Designing a minibinder against an ASCH domain-containing protein from Bacillota

Target sequence: MRALSLRPDYAWEVLTGEKVFEYRTWPTKHRGDLLICATAKKIEGFISRHAIVVVEVTDCQKLSDGTYAWKLDNIRCIKPFPVKGQQRLFNVDDSLIEYPCEQDIIVIDGEEYVTDQFFDQYYEALVD

Starting binder: MTVKEYFEKVLKEILKESPFSHEAIDETLEKVSEKFTSDEDLKEAMRLYRFNAFNLALEQSKQ

This is the structural model for those sequences.
């Protein structure tokens, strides 16, 4: 899977849906799945040195200031795993990517959420 | 009453009149932080905040 490294705080904002655009000084032709990884920078309250979430790149738009906005959609949580980040886009073996199973999911009013136990085991336990 | 029990109670009350949203979770954290002020309690409140923000993102990704 194609992958991109972000600061731990920005990777978290992608996971929470607060960050729907990634801004870069370089464009991409990549569309489809993108593995968002947190860099080695330790930031209190966030996860570093791990793959965090899978998103979909649906667009890349050139802005008036000459930078590029990469539109990120279709957020899918994973079981985070250690990754050594690289510059720009890089590849991570798809076999390392694990999604929540049925026992990790709870349905409330027709909406799917992860359990508290899943969040604690796979995300909260990794927070610096 | 635990931090978790109070957080869940406050959020449930807010959701009676508002949708599940970042604003609802932010308001919940604010109210919990007014009642529970120890470092240990605030760490638990932040964990609950992150958990709810995570689940909000999962919900929004399907819409």
């Amino acid at each position: 899977m194609r992958a991109l490294s972000l600061r731990p705080d920005y990777a978290w904002e992608v996971l929470t849906g607060e960050k729907v655009f990634e801004y870069r000084t370089w464009p991409t032709k990549h569309r489809g799945d993108l593995l968002i990884c947190a860099t080695a920078k330790k930031i209190e309250g966030f996860i570093s040195r791990h793959a965090i979430v899978v998103v979909e790149v649906t667009d890349c738009q050139k802005l008036s200031d000459g930078t590029y906005a990469w539109k990120l959609d279709n957020i899918r949580c994973i079981k985070p795993f250690p990754v050594k980040g690289q510059q720009r886009l890089f590849n991570v073996d798809d076999s390392l990517i694990e999604y929540p199973c049925e026992q990790d999911i709870i349905v409330i009013d027709g909406e799917e959420y992860v359990t508290d136990q899943f969040f604690d085991q796979y995300y909260e336990a990794l927070v610096d | 009453m635990t931090v978790k029990e109070y957080f869940e109670k406050v959020l449930k009350e807010i959701l009676k009149e508002s949708p599940f949203s970042h604003e609802a979770i932010d308001e919940t954290l604010e109210k919990v932080s007014e009642k529970f002020t120890s470092d240990e309690d605030l760490k638990e409140a932040m964990r609950l905040y992150r958990f709810n923000a995570f689940n909000l993102a999962l919900e929004q990704s399907k819409q």

All structures and changes in binding described here are predictions of a computational model, not experimental observations.

1. Q: What does A53G, in the binder's third helix, do to the starting design? A: The mutant underperforms in silico. Ala53 only grazes the target's Thr16, and with glycine the model cannot place the binder reliably. So faint a contact hardly explains the loss, but glycine also makes helices more flexible, which may matter here. The starting design remains the reference, the best design so far, against which each mutant is compared.

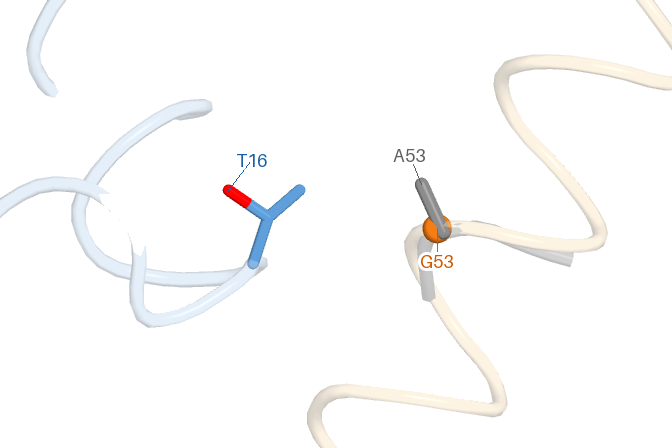
A53G beside the target's Thr16, with the old side chain in gray, the new one in orange and target residues in blue. Each close-up shows one of several predicted models, with close polar atoms joined by dashes; only those that persist from model to model count as bonds in the text.

2. Q: How does the binder respond to F51Y, which adds a hydroxyl to a ring in helix 3? A: Predicted affinity is about the same. Phe51 lies against the target's Val114, Thr115, Asp116 and Phe119. Tyrosine keeps these contacts and adds hydrogen bonds to the backbone of Val114 and Asp116. A polar group must give up bonds to water to make new ones, which may be why there is no net benefit. The reference keeps Phe51.

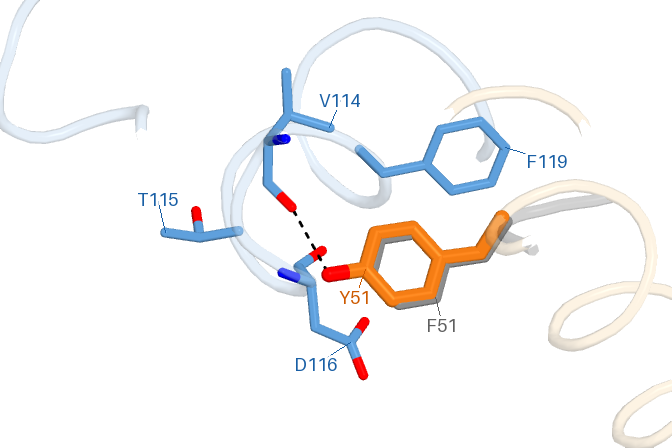
F51Y with the target's Val114, Thr115, Asp116 and Phe119.

3. Q: What about N55Y, one turn further along the helix? A: This mutant comes out behind in the prediction. Asn55 rests against the target's Tyr113 and hydrogen-bonds to the backbone of Val114. With tyrosine, no dependable binding geometry emerges. A compact amide can approach the edge of a target strand closely, whereas a large ring probably has trouble fitting there. Asn55 stays.

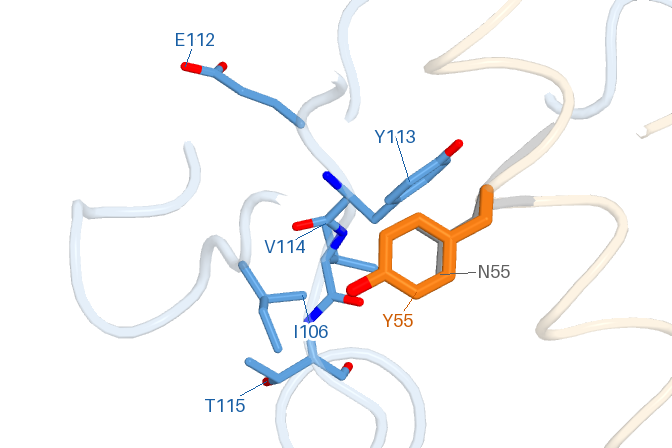
N55Y laid onto the earlier design's pose, with the target's Ile106, Glu112, Tyr113, Val114 and Thr115.

4. Q: Does L58I, which moves the branch point of a helix 3 side chain, make a difference? A: The mutant is roughly level with the reference in the prediction. Leu58 sits on a largely nonpolar patch formed by the target's Cys77, Tyr113 and Val114. Isoleucine has the same size and hydrophobic character, so it plausibly suits that patch too. The mutant's placement is uncertain, however, so we cannot say that it makes the same contacts. Leu58 is retained.

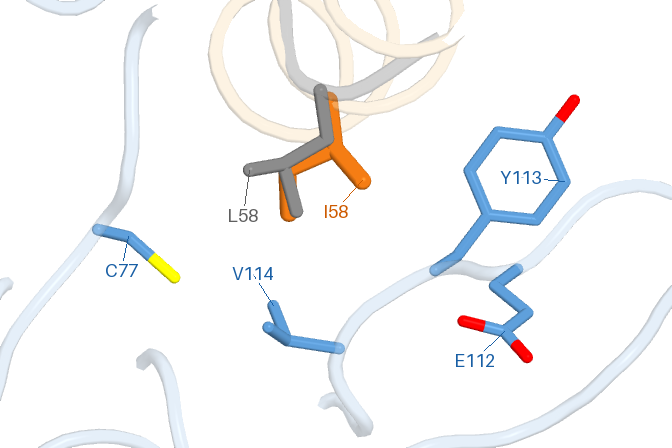
L58I with the target's Cys77, Glu112, Tyr113 and Val114.

5. Q: What happens when A57L enlarges the neighboring side chain? A: The result is a predicted loss. The methyl group of Ala57 already meets the target's Thr16, and the leucine mutant has no well-defined bound arrangement. The likely reason is crowding: where a helix runs close to the target, a larger side chain can hold the surfaces apart. The reference is unchanged.

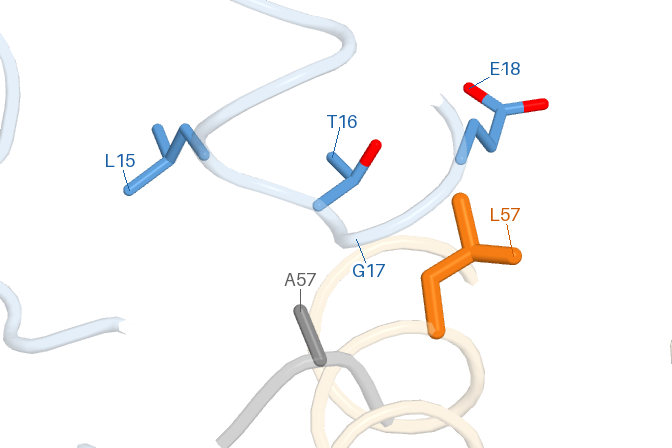
A57L with the target's Leu15, Thr16, Gly17 and Glu18.

6. Q: How does R47M, which replaces a charged residue in helix 3 with a neutral one, fare? A: The mutant is predicted to bind more weakly. Arg47 forms salt bridges with the target's Asp116 and Asp120, and lies against Asp120 and Glu124. Methionine is long and flexible too, but cannot pair with these acids, and the model no longer settles on how the binder docks. This acidic patch appears to need a positive partner, so Arg47 stays.

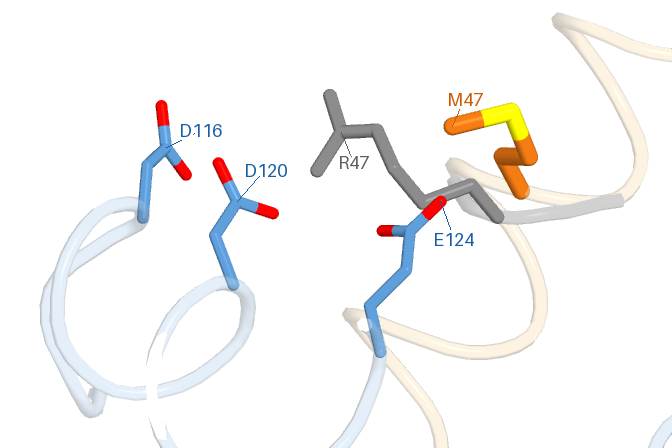
R47M with the target's Asp116, Asp120 and Glu124.

7. Q: And if L58K introduces a positive charge further down the helix? A: Predicted affinity decreases. Lysine replaces the leucine that covers the target's Cys77, Tyr113 and Val114, and its own contacts cannot be assigned with confidence. Bringing a charge against a mostly nonpolar surface is costly. Since isoleucine is tolerated and lysine is not, hydrophobic character seems to be what position 58 needs. The mutation is dropped.

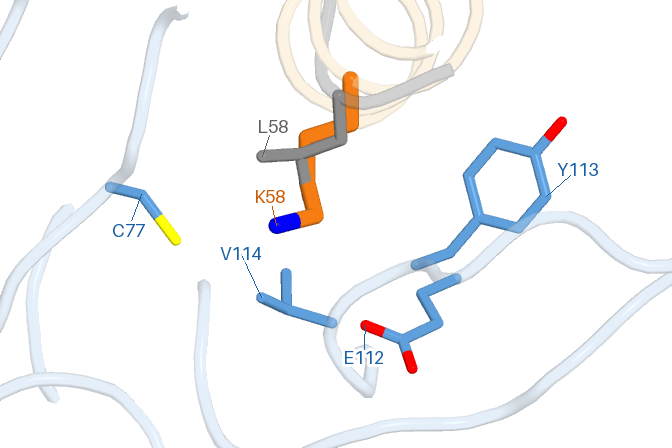
L58K with the target's Cys77, Glu112, Tyr113 and Val114.

8. Q: What follows from A57G, which removes the side chain at position 57? A: The mutant outperforms the reference in silico by a wide margin. Where alanine touches the target's Thr16, glycine makes a backbone-to-backbone hydrogen bond with it. Losing the methyl group probably lets the helix move closer, which also fits the loss with leucine.

The rest of the interface adjusts. The binder's Arg50 reaches the target's Val127, and its Glu59 moves away from the like charge of the target's Glu111. Meanwhile the binder's Phe51 loses contact with the target's Val114, and Asn55 loses its hydrogen bond to that residue. The A57G mutant becomes the reference.

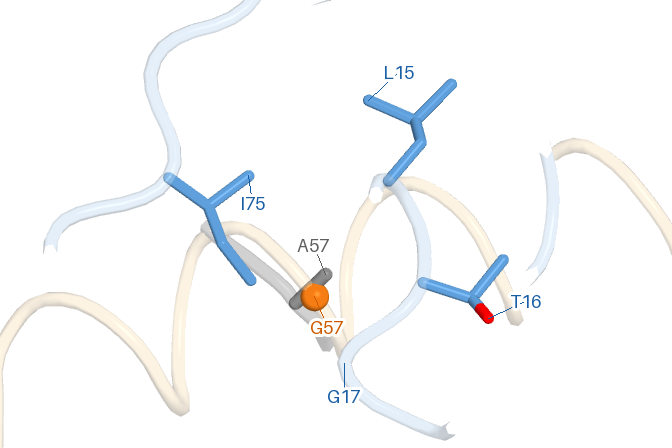
A57G with the target's Leu15, Thr16, Gly17 and Ile75.

9. Q: What is the effect of L56N, right beside the new glycine? A: It brings a large predicted loss. Leucine and asparagine both merely brush the target's Thr16, so the direct contacts do not explain it. The visible change is in helix 2, where the binder's His22 loses its hydrogen bond to the backbone of Thr16 and its contacts with the target's Thr16 and Glu18. Asparagine is short and a poor helix former, so it may disturb how the binder's helices sit together. Leu56 stays.

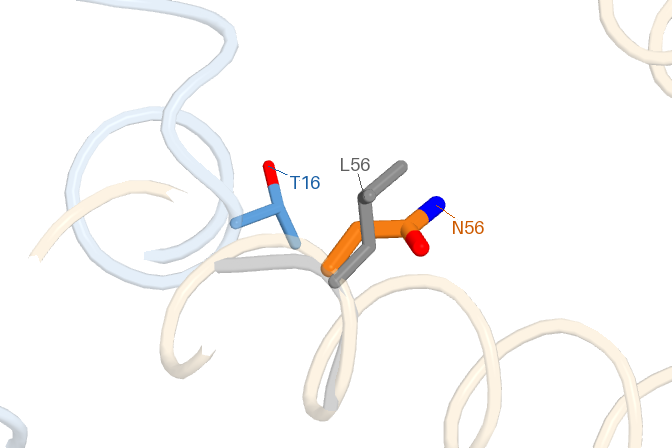
L56N with the target's Thr16.

10. Q: How does N55D, which turns an amide into an acid of similar shape, compare? A: The mutant falls far behind in the prediction, and the model finds no trustworthy docking for it. In this reference, Asn55 touches the target's Tyr113 without the hydrogen bond to Val114, so losing that bond cannot be the whole story. Aspartate probably suffers from placing a negative charge near a strand edge in an acidic region of the target. Together with the tyrosine result, this suggests a site for something small and neutral. Asn55 is kept.

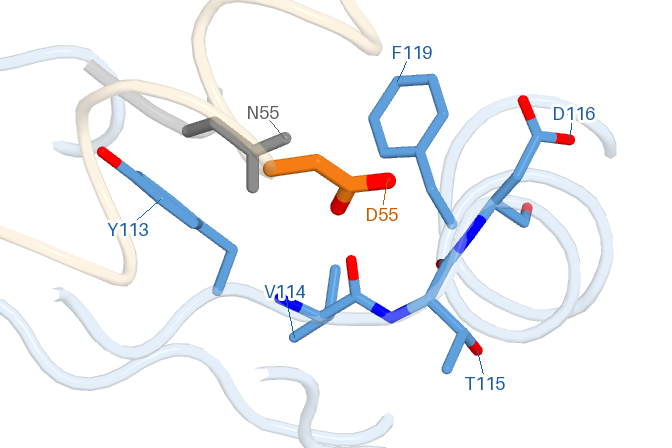
N55D laid onto the earlier design's pose, with the target's Tyr113, Val114, Thr115, Asp116 and Phe119.

11. Q: What does reversing a charge in helix 1 with K4D do? A: It leaves predicted affinity essentially unchanged. Lys4 forms a salt bridge with the target's Asp116 in the starting design, but only skims it in the current reference. Aspartate makes no lasting contact with the target. The pairing seems peripheral, and an exposed salt bridge that comes and goes often contributes little. The reference keeps Lys4.

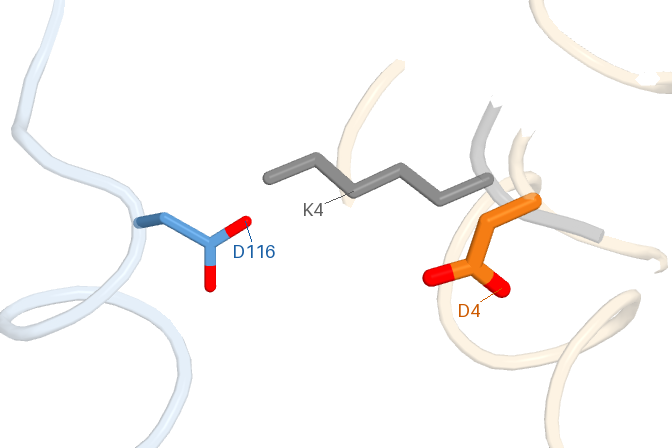
K4D with the target's Asp116.

12. Q: Where does F54L, trading an aromatic ring in helix 3 for a smaller aliphatic group, leave the binder? A: It gives a predicted gain. Phe54 fills a hydrophobic site lined by the target's Leu15, Cys77, Val114, Phe119 and Tyr123. Leucine keeps Leu15, Phe119 and Tyr123 but gives up the others.

In exchange, the binder's Phe51 regains contact with the target's Val114, Asn55 recovers its hydrogen bond to the Val114 backbone, and Arg47 settles against the target's Asp120. The smaller side chain may let the whole helix seat better, so a mutation should be judged by its neighbors' contacts as well as its own. The reference now carries A57G and F54L.

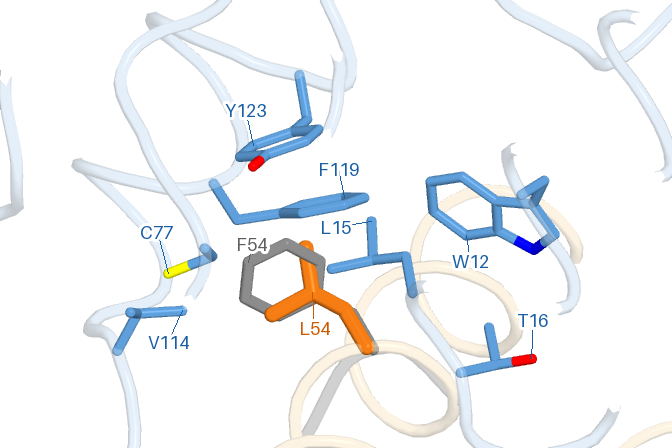
F54L with the target's Trp12, Leu15, Thr16, Cys77, Val114, Phe119 and Tyr123.

13. Q: Does it matter if R50K swaps one basic residue for another in helix 3? A: The prediction shows no clear change. Arg50 stretches along the target's Trp12, Phe119 and Val127 and forms a salt bridge with Glu124. Lysine misses Val127 but preserves both the aromatic contacts and the salt bridge. A long carbon chain with a positive tip appears to be enough. Arg50 remains in the reference.

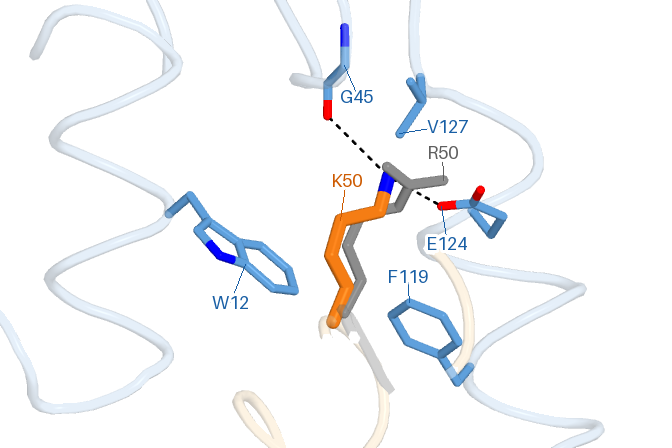
R50K with the target's Trp12, Gly45, Phe119, Glu124 and Val127.

14. Q: What about a short polar residue at the same position, R50S? A: Predicted affinity decreases sharply, and the binder's position on the target becomes uncertain. Serine has neither the length to cover the target's Trp12 and Phe119 nor the charge to pair with Glu124. Lysine supplies both, which probably explains the contrast, although these mutants cannot tell us which property counts more. The mutation is not adopted.

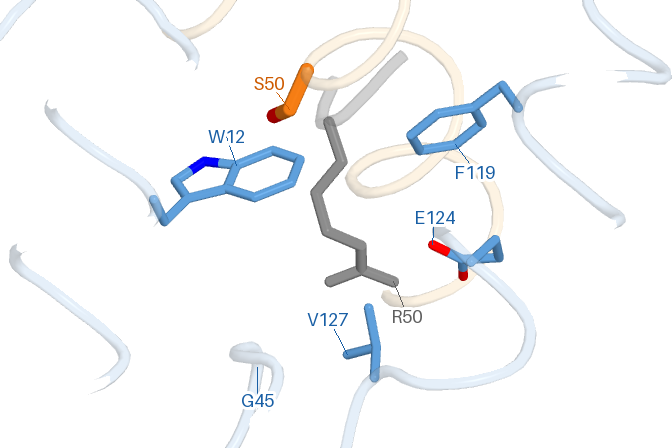
R50S laid onto the earlier design's pose, with the target's Trp12, Gly45, Phe119, Glu124 and Val127.

15. Q: How does L56Q, a longer amide at position 56, perform? A: It is about even with the reference in silico. Glutamine, like leucine, makes only glancing contact with the target's Thr16. Elsewhere, the binder's Leu54 picks up the target's Cys77, and its Gln60 touches Gly17 and hydrogen-bonds to that backbone, while Arg47 stops resting against Asp120.

Polarity alone therefore seems unlikely to explain the asparagine result. Glutamine's greater length and better helix propensity may be the difference, though the two are tested on different references. Leu56 is retained.

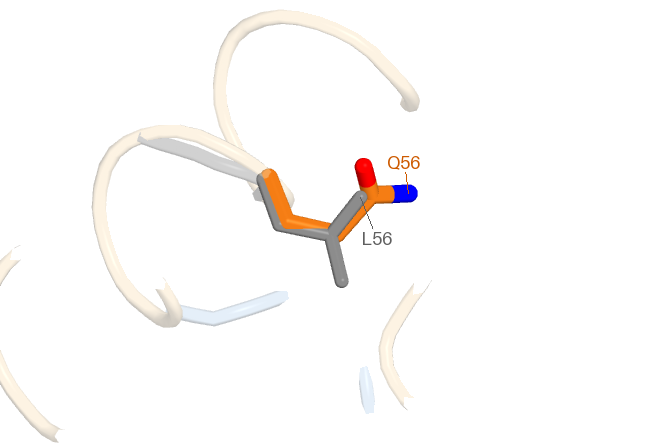
L56Q, with no target residue close enough to be drawn.

16. Q: What does F51Y do in a binder that now carries Leu54 and Gly57? A: Once again, there is no clear predicted gain or loss. Tyrosine keeps the ring's contacts with the target's Val114, Thr115, Asp116 and Phe119, and adds hydrogen bonds to the backbone of Val114 and Asp116. The same result in both backgrounds suggests that the ring does the useful work. Phe51 stays.

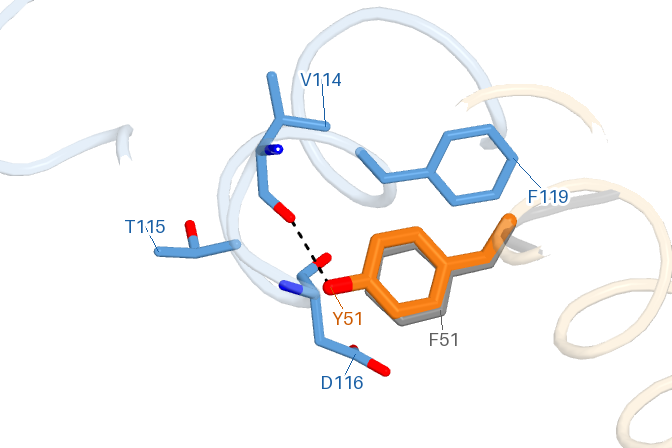
F51Y with the target's Val114, Thr115, Asp116 and Phe119.

The best design overall carries A57G and F54L. It is predicted to bind far more tightly than the starting design, and its interface is modelled with confidence.

Final binder: MTVKEYFEKVLKEILKESPFSHEAIDETLEKVSEKFTSDEDLKEAMRLYRFNALNLGLEQSKQ

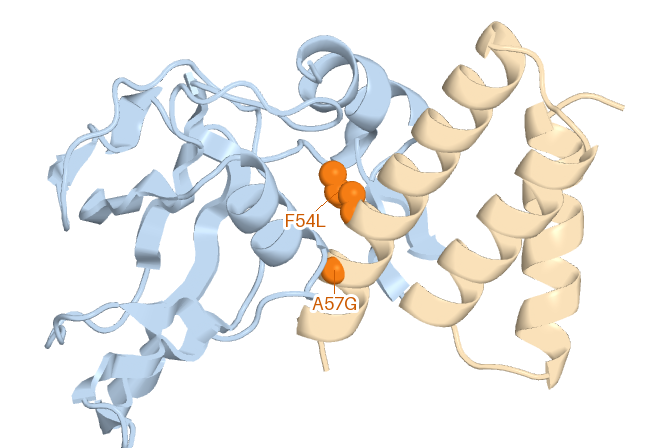
The whole final complex, with the target in pale blue, the binder in pale orange and the side chains that differ from the start as orange spheres.

What does this target want from a binder? The predictions favor a closely seated helix 3, with glycine at binder position 57 meeting the backbone of the target's Thr16. They favor leucine over phenylalanine at 54, against the target's Leu15, Phe119 and Tyr123, and an aromatic ring at 51, against Val114 through Asp116 and Phe119. Position 58 suits an aliphatic residue, whose partners in the final model are the target's Ile75, Arg76 and Cys77. Position 55 suits a small neutral amide that can hydrogen-bond to the target's Val114 backbone.

The predictions also favor long, positive side chains facing the target's acids: arginine at 47 for Asp116 and Asp120, and arginine or lysine at 50 for Glu124 and the nearby Trp12 and Phe119. The charge at binder position 4 seems to matter little. They disfavor bulk at 55 or 57, an acid at 55, lysine at 58 and neutral replacements such as methionine at 47 or serine at 50. Glycine at 53 and asparagine at 56 are also disfavored, perhaps because the helix must hold its shape even where it has little contact with the target.